# Substitutions in a nanobody directed at a BsuPI domain protein

A tryptophan on a short helix marks the binding site on this target, an intracellular proteinase inhibitor BsuPI domain-containing protein from Pseudomonadota. All structures and outcomes described here come from computation, and no affinity has been measured.

Target sequence: MGKIYSTPLFFQVIIDRMNLHCYSILLAVGLLAGPARLLAESTVQVEFIPRTPDQMGAFYEARGFPTPMLDLLSKQCFITVRIHNTGQQTIWLDLDSWEFSSGGKPLRRFHRNHWKPIWKNMQIPMAKQSTFRWTLLPEKLDYQPQEVEGGNIILPRVSTPISLKARFATDSDQQGPVITYTNDTLQCAYDSPE

Starting nanobody, numbered sequentially rather than by an antibody scheme: QVQLQESGGGLVQAGGSLRLSCAASGSISDSDLMGWYRQAPGKQREFVAISFFEILRTAGSVKGRFTISRDNAKNTVYLQMNSLEPEDTAVYYCNVDVGRGDYWGQGTQVTVSA

In silico complex, binder last:
Amino acid sequence: MGKIYSTPLFFQVIIDRMNLHCYSILLAVGLLAGPARLLAESTVQVEFIPRTPDQMGAFYEARGFPTPMLDLLSKQCFITVRIHNTGQQTIWLDLDSWEFSSGGKPLRRFHRNHWKPIWKNMQIPMAKQSTFRWTLLPEKLDYQPQEVEGGNIILPRVSTPISLKARFATDSDQQGPVITYTNDTLQCAYDSPE
Amino acid sequence: QVQLQESGGGLVQAGGSLRLSCAASGSISDSDLMGWYRQAPGKQREFVAISFFEILRTAGSVKGRFTISRDNAKNTVYLQMNSLEPEDTAVYYCNVDVGRGDYWGQGTQVTVSA
């Protein structure tokens, strides 16, 4: 069961100008004495969609990946990540800041550079390497307001739930809040019996 | 066999917007890649945006200005192009990659005047 944190990034008391054209301001003197209206919005929506070995195997087999690579990939835990910046400010993804664990032990995400020596050893053509690369969630990416971008992350396959902590920077000087998303019930997907 | 029908290209001034559409015939699954490439005069065809499963990806050169979307019920992919620059002038091609088959539209010209 995952938890979604929504942190109000810019908690502001907006002071109305005395010369606003809305006459309801005068009638709402009691409203001005009440609490300032806080614009609390969810600023990031993160979806995690585990993909089964058959699903990812079929995907890469159809794109001509050789059997040794398909065998290697079928042993990994693929999770499609979809990130939607629903806030009004740019946020920054840096996958190295994310933490993963399973069974109380750290779980190392495969960095996209992990695959380069494997491609060389298996003599994977450059076109196939490019196909694999752009299906991955970028290691770093800015998300402008309302942007949606995604990609796969790849973890070692484990049978226990995965705990993750995702983080997004919220300003360029690193002095503001960090958006943290926590999910303690993520699981690697398994193919259904026929 | 997949057939692709593109629309929405044209001439626009810098800063303007266009929306490209590409409708695919035949069987397309959500795991198939649908997207957009472009080719400027004298240059190689380059990636613009792609959609597969729940994933949307855009090339860094157009990120923040272009948005890909997909309507699976209509087998249609869209490219919303905002804040167009003269450097975006190109023939834009719809592409559907079903893995063992790779299908291209005829292309639609986008011209951005200064």

The nanobody meets this tryptophan, Trp134, and the neighboring helix and strands mainly through its CDR2 loop. Each variant is compared with the parent sequence, the best design up to that point.

## Ala33, Asn55, Tyr57 and Trp98

The first variant has alanine in place of Leu33 (CDR1), asparagine in place of Ile55, tyrosine in place of Arg57 (both CDR2) and tryptophan in place of Val98 (CDR3). Leu33 rests against target Phe59, Arg63 and Trp134, and Ile55 against target Thr80, Gly150 and Gly151. Arg57 hydrogen-bonds to the target's Trp134 backbone and forms a salt bridge with its Glu149, while Val98 has no consistent partner.

Computed binding goes down sharply, and no reliable pose emerges. Several contacts change at once, so the cause is unresolved.

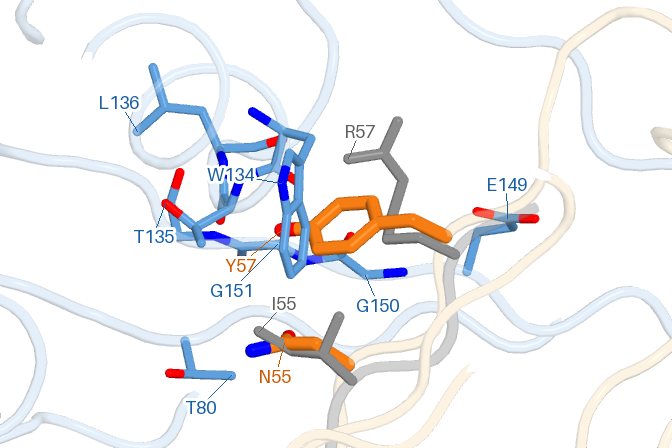
Tyr57 and Asn55 overlaid on the parent's pose near target Thr80, Trp134 and Glu149, with old side chains gray, new ones orange and target residues blue. Each close-up shows one of several predicted models, with close polar atoms joined by dashes; only those that persist from model to model count as bonds in the text.

## Ser57 and Gln99

Serine in place of Arg57 accompanies glutamine in place of Gly99, a CDR3 residue that grazes target Ala62. The modelled interaction gets much weaker, with no dependable placement. Serine has neither arginine's reach nor its charge, a plausible cause.

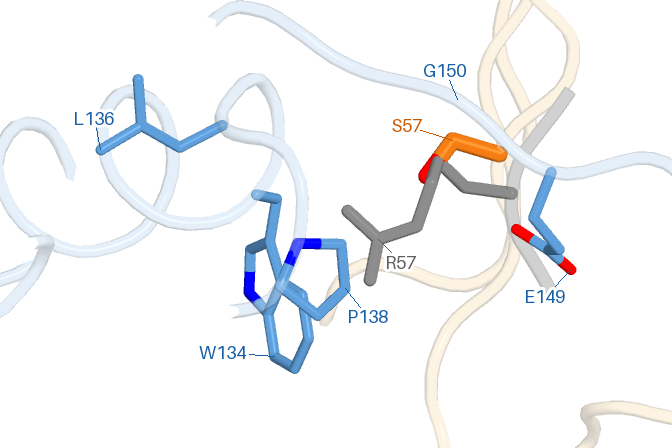
Serine at binder position 57, with target Trp134, Pro138 and Glu149.

## Glu33 and Leu53

This variant has glutamate in place of Leu33 and leucine in place of Phe53, which lies against target Arg51 and Phe59. The pair is predicted to destabilize the complex greatly, leaving the pose uncertain. A carboxylate may be poorly accommodated beside the target's aromatic rings.

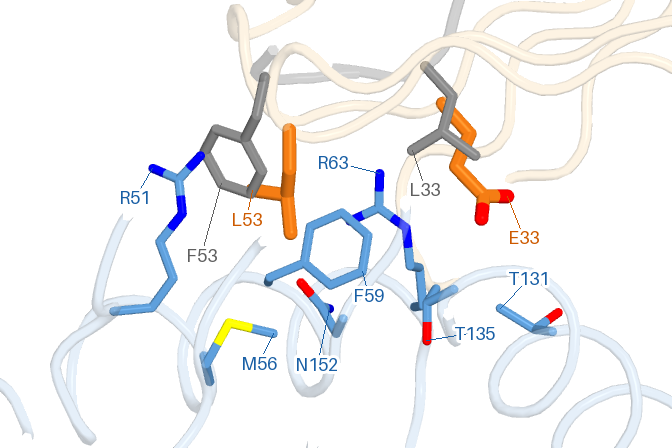
Binder Leu53 and Glu33, with target Arg51, Phe59 and Arg63.

## Asn32 and Arg33

Asparagine in place of Asp32, which has no stable contact, joins arginine in place of Leu33. Computed binding goes down. Arg33 keeps target Trp134 but loses Phe59 and Arg63, which Asn32 only brushes. Repulsion from target Arg63 may contribute.

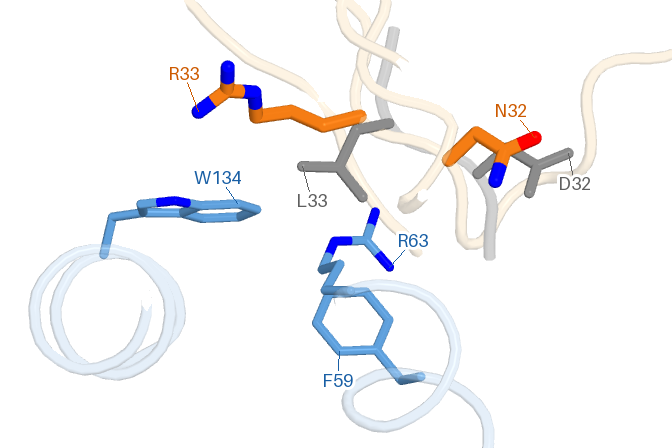
Binder Arg33 and Asn32, with target Phe59, Arg63 and Trp134.

## Ile52 and Ile57

Isoleucine appears in place of both Arg57 and Phe52, whose ring contacts target Phe59 and Thr135. The modelled interaction gets far weaker and the pose is unresolved. Losing an aromatic face, a salt bridge or both could account for this.

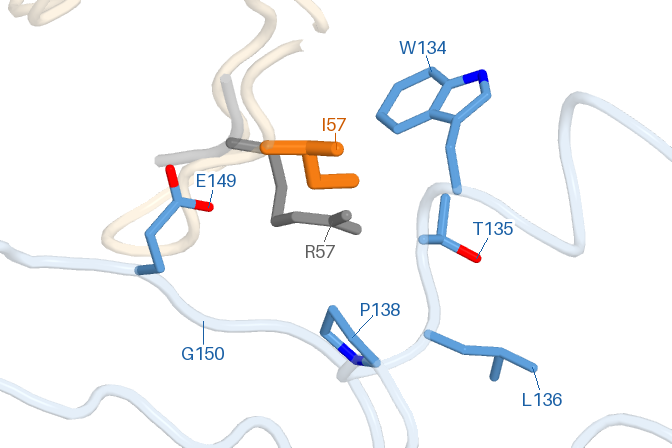
Binder Ile57 overlaid on the parent's pose, with target Trp134, Pro138 and Glu149.

## Phe55 and Ser56

Phenylalanine in place of Ile55 comes with serine in place of Leu56, which covers target Val148 and pairs backbone to backbone with target Gly150. Computed binding falls steeply, without a trustworthy pose. The ring may crowd the target strand, and serine offers Val148 little nonpolar surface.

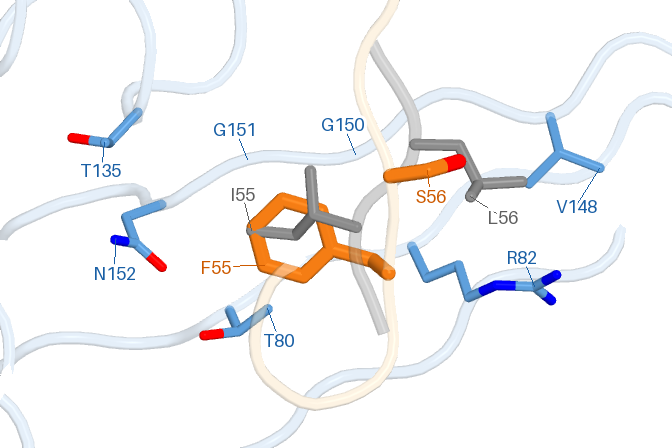
Binder Phe55 and Ser56, with target Thr80, Val148 and Gly150.

## Glu33, Arg52, Val55 and Lys56

This variant has glutamate in place of Leu33, arginine in place of Phe52, valine in place of Ile55 and lysine in place of Leu56. All the original residues make nonpolar contacts. The set is predicted to destabilize the complex severely, and no convincing pose forms. Charges on these largely hydrophobic surfaces are the likely burden.

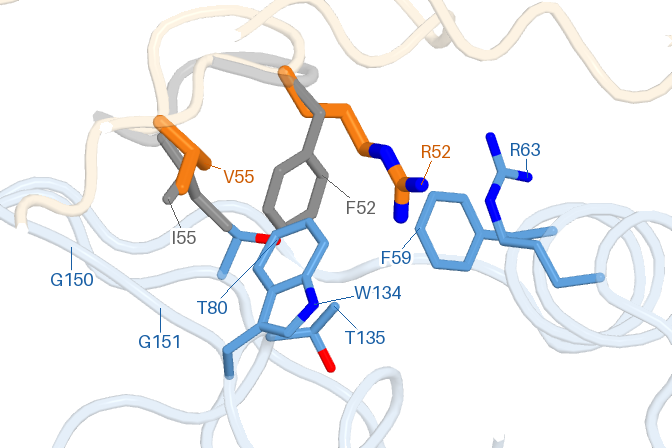
Binder Val55 and Arg52 overlaid on the parent's pose, with target Phe59, Thr80 and Trp134.

## Val55 and Glu102

Valine in place of Ile55, beside target Thr80, is combined with glutamate in place of Asp102, a CDR3 residue with no regular partner. The modelled interaction gets stronger, and this variant becomes the parent sequence. Val55 releases Thr80 but keeps target Gly150 and Gly151. Glu102 forms a salt bridge with target Arg63, probably through its longer reach, although neither substitution is tested alone.

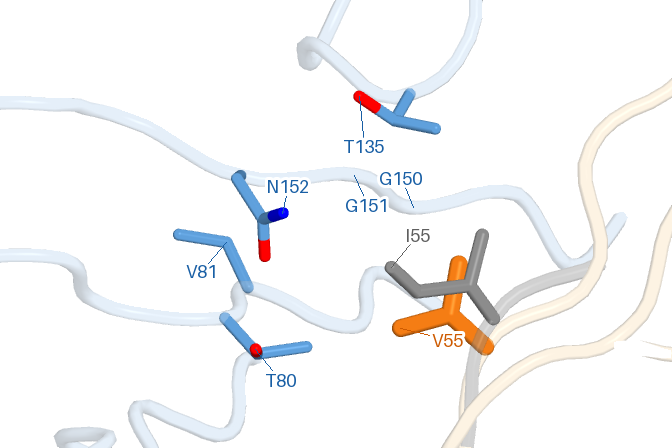
Binder Val55, with target Thr80, Gly150 and Gly151.

## Leu53 and Gly97

Leucine in place of Phe53, now touching only target Arg51, accompanies glycine in place of Asp97, a CDR3 residue that contacts target Ala62 and forms a salt bridge with target Arg63. Computed binding goes up substantially, and both substitutions are carried forward.

Leu53 contacts target Arg51, Met56 and Phe59, and its backbone hydrogen-bonds to Arg51. Gly97 only skims Arg63. Binder Tyr37 and Phe52 newly engage target Trp134, and Val55 reaches target Arg82. The loops may seat better overall, which would outweigh the lost salt bridge.

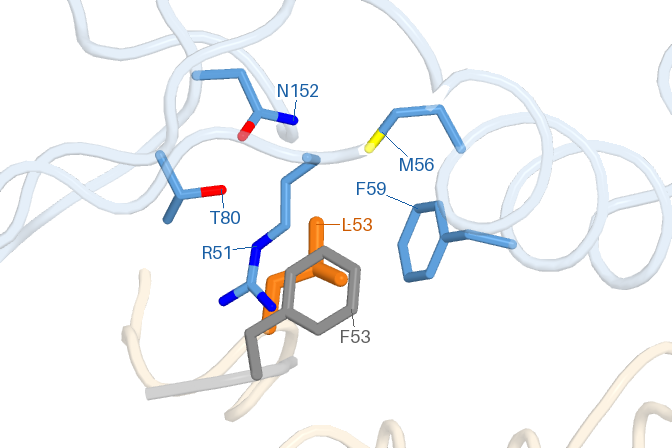
Binder Leu53, with target Arg51, Met56 and Phe59.

## Ser33 and Ile56

Serine in place of Leu33, beside target Phe59 and Trp134, is paired with isoleucine in place of Leu56, over target Val148. Computed binding is essentially unchanged, and the parent sequence stays. Ser33 hydrogen-bonds to target Arg63, perhaps offsetting lost packing and the loss of Glu102's salt bridge. Ile56 keeps the backbone pairing but leaves Val148.

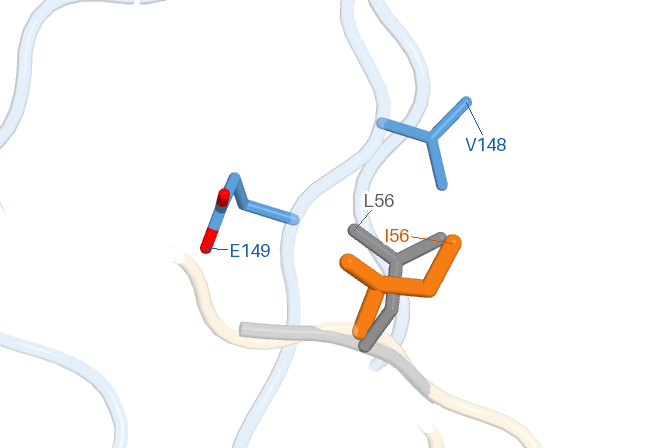
Binder Ile56, with target Val148 and Glu149.

## Ser33, Ile56, Ile58 and Arg101

The same two substitutions return with isoleucine in place of Thr58 (CDR2) and arginine in place of Gly101 (CDR3). Thr58 hydrogen-bonds to target Glu149 through both backbone and side chain, and Gly101 grazes target Ala62. The combination is predicted to stabilize the complex and becomes the parent sequence.

Ser33 again bonds to target Arg63, and Ile56 now covers target Val148. Ile58 keeps only the backbone bond, Arg101 remains peripheral, and binder Lys63 and Glu102 each lose a salt bridge. The previous variant implicates Ile58, Arg101 or both in the gain, but the contacts do not explain it well.

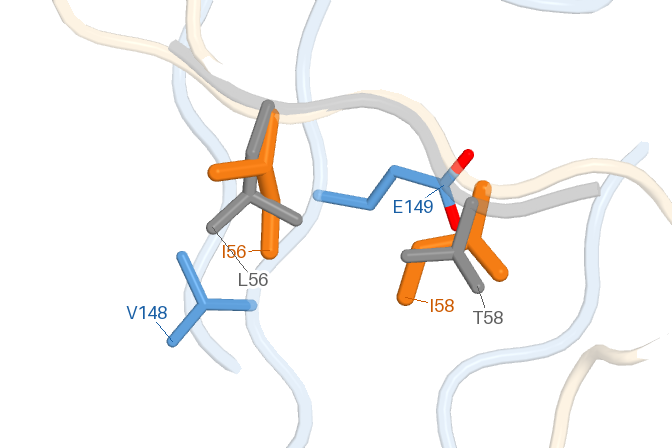
Binder Ile56 and Ile58, with target Val148 and Glu149.

## Gly53 and Gly57

Glycine stands in place of both Leu53, which contacts target Met56 and Phe59, and Arg57, the partner of target Glu149. The modelled interaction gets drastically weaker, with no settled pose. The variant removes anchoring side chains and probably loosens CDR2.

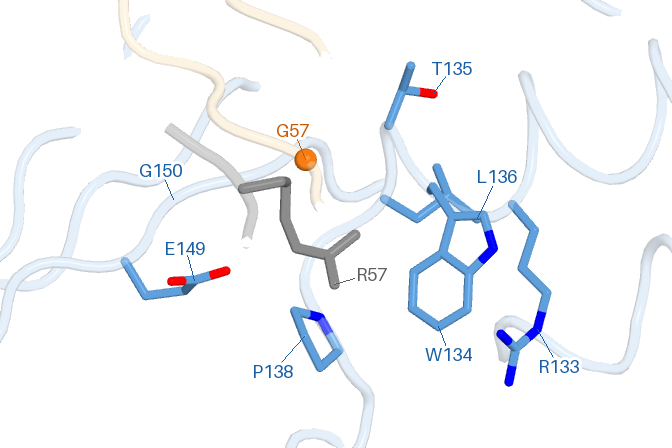
Glycine at binder position 57, with target Trp134, Pro138 and Glu149.

## Gly52 and Phe100

Glycine in place of Phe52, which touches target Phe59, Trp134 and Thr135, joins phenylalanine in place of Arg100, the CDR3 partner of target Asp54 and Glu61. Computed binding drops heavily and the pose becomes unreliable. Glycine likely leaves a cavity, and phenylalanine cannot balance the acidic patch.

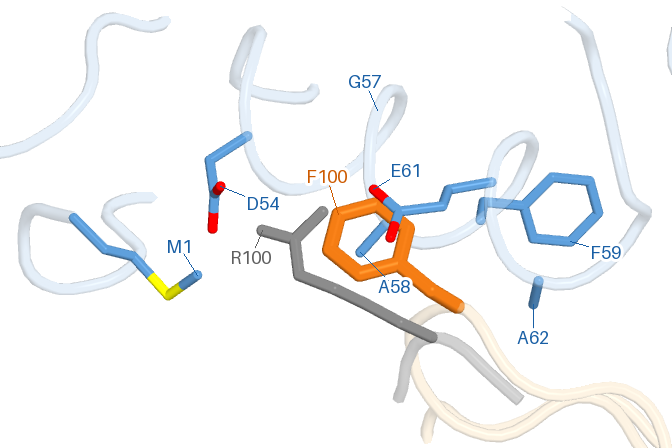
Binder Phe100 overlaid on the parent's pose, with target Asp54, Ala58 and Glu61.

## Leu31 and Asn50

This variant has leucine in place of Ser31, a CDR1 residue without lasting contacts, and asparagine in place of Ile50, which touches target Trp134. The modelled interaction holds about level, so neither is retained. Leu31 finds no partner, Asn50 still meets Trp134, and binder Asp32 gains a salt bridge with target Arg63. Both positions appear tolerant.

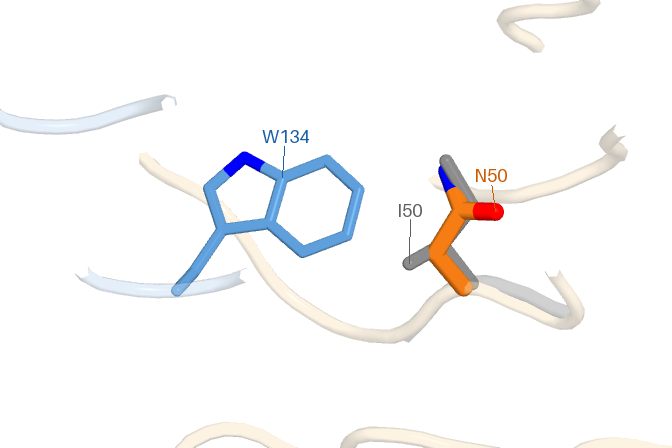
Binder Asn50, with target Trp134.

## Gln55 and Ile102

Glutamine in place of Val55, which touches target Thr80, Arg82 and Gly150, comes with isoleucine in place of Glu102, which rests on target Arg63. The pair is predicted to destabilize the complex markedly. Gln55 retains only Thr80, while Ile102 contacts target Ala62 and Arg63. A poorer fit on the strands or the missing negative charge may be responsible.

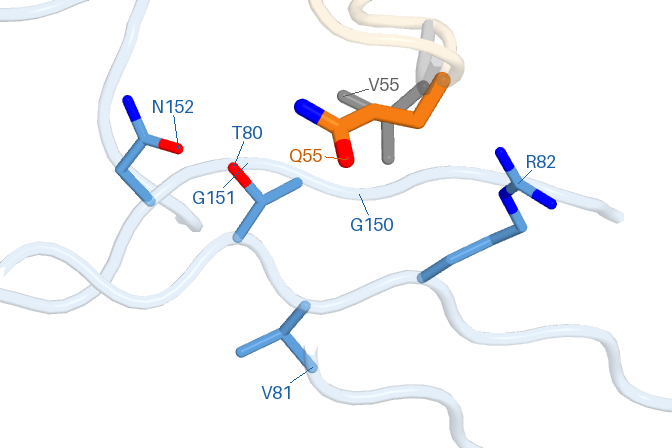
Binder Gln55, with target Thr80, Arg82 and Gly150.

## Pro52, Ile53, Trp55 and Lys101

This variant has proline in place of Phe52, isoleucine in place of Leu53, tryptophan in place of Val55 and lysine in place of Arg101. The first two original residues share target Phe59, Val55 lies on the strands, and Arg101 is peripheral.

Computed binding goes down a long way. Trp55 spreads to target Trp134 and Thr135, and Lys101 stays marginal, but Pro52 and Ile53 make no steady contacts. Proline or the bulky indole may distort the loop.

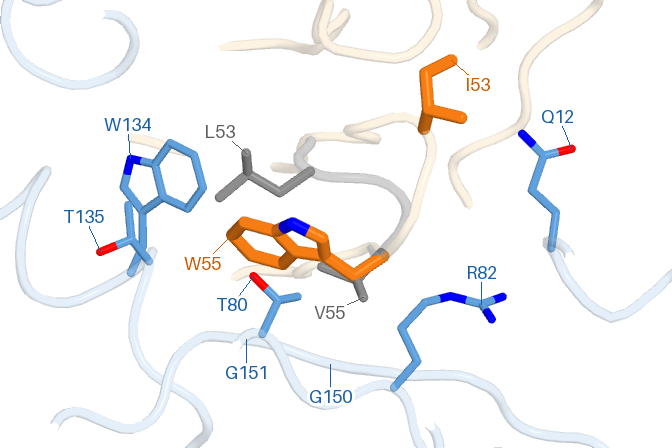
Binder Trp55 and Ile53, with target Thr80, Trp134 and Gly150.

## Ser56 and Lys102

Serine in place of Ile56, over target Val148, accompanies lysine in place of Glu102, beside target Arg63. The modelled interaction gets much weaker. Ser56 keeps the backbone pairing and hydrogen-bonds to the Val148 backbone, but no longer covers that residue. Lys102 leaves the interface, possibly repelled by Arg63, and binder Arg100 loses its salt bridge to target Asp54.

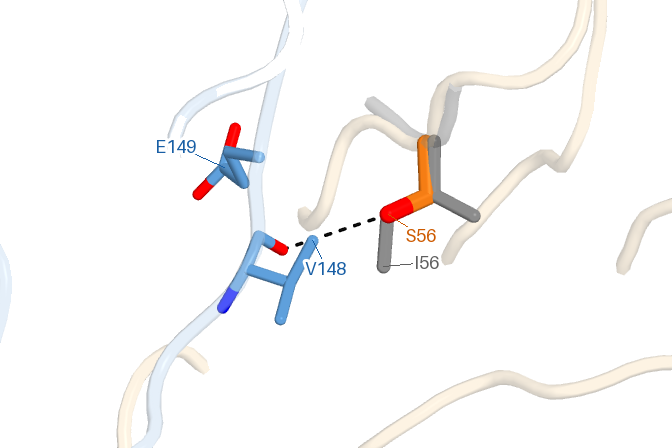
Binder Ser56, with target Val148 and Glu149.

## What the predictions favor at this site

The best design carries Ser33, Leu53, Val55, Ile56, Ile58, Gly97, Arg101 and Glu102. It has a confidently modelled interface and is predicted to bind far more strongly than the starting nanobody.

Final sequence: QVQLQESGGGLVQAGGSLRLSCAASGSISDSDSMGWYRQAPGKQREFVAISFLEVIRIAGSVKGRFTISRDNAKNTVYLQMNSLEPEDTAVYYCNVGVGRREYWGQGTQVTVSA

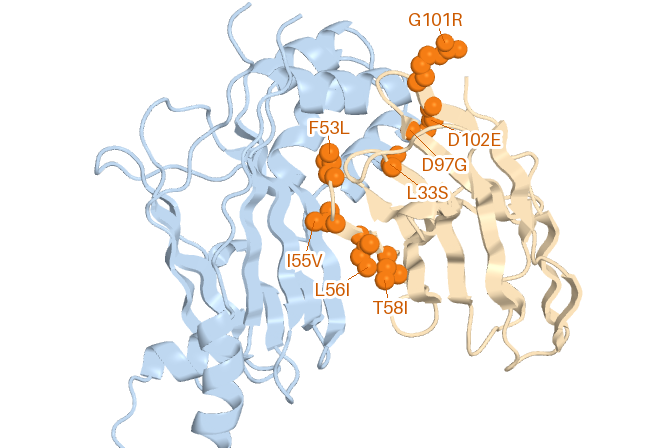
The final complex, with the target pale blue, the binder pale orange and side chains that differ from the start as orange spheres.

Because every variant combines substitutions, preferences at single positions are inferences. The predictions favor an interface carried by CDR2. Binder position 52 suits an aromatic ring against target Phe59 and Trp134, and position 53 a leucine against target Met56 and Phe59. Positions 55 and 56 suit compact aliphatic side chains along the target strands, with backbone hydrogen bonds from positions 56 and 58 securing the loop. Arg57 spans the target's Trp134 backbone and Glu149, and every variant lacking it loses a reliable pose.

Around this core, the models favor binder Arg100 facing target Asp54 and Glu61, and framework Lys63 facing target Glu147. Target Arg63 is best met by serine at position 33 and glutamate at 102. The predictions argue against charge at 33, glycine or proline at 52, bulky or polar residues at 55, serine at 56, and a positive side chain near target Arg63.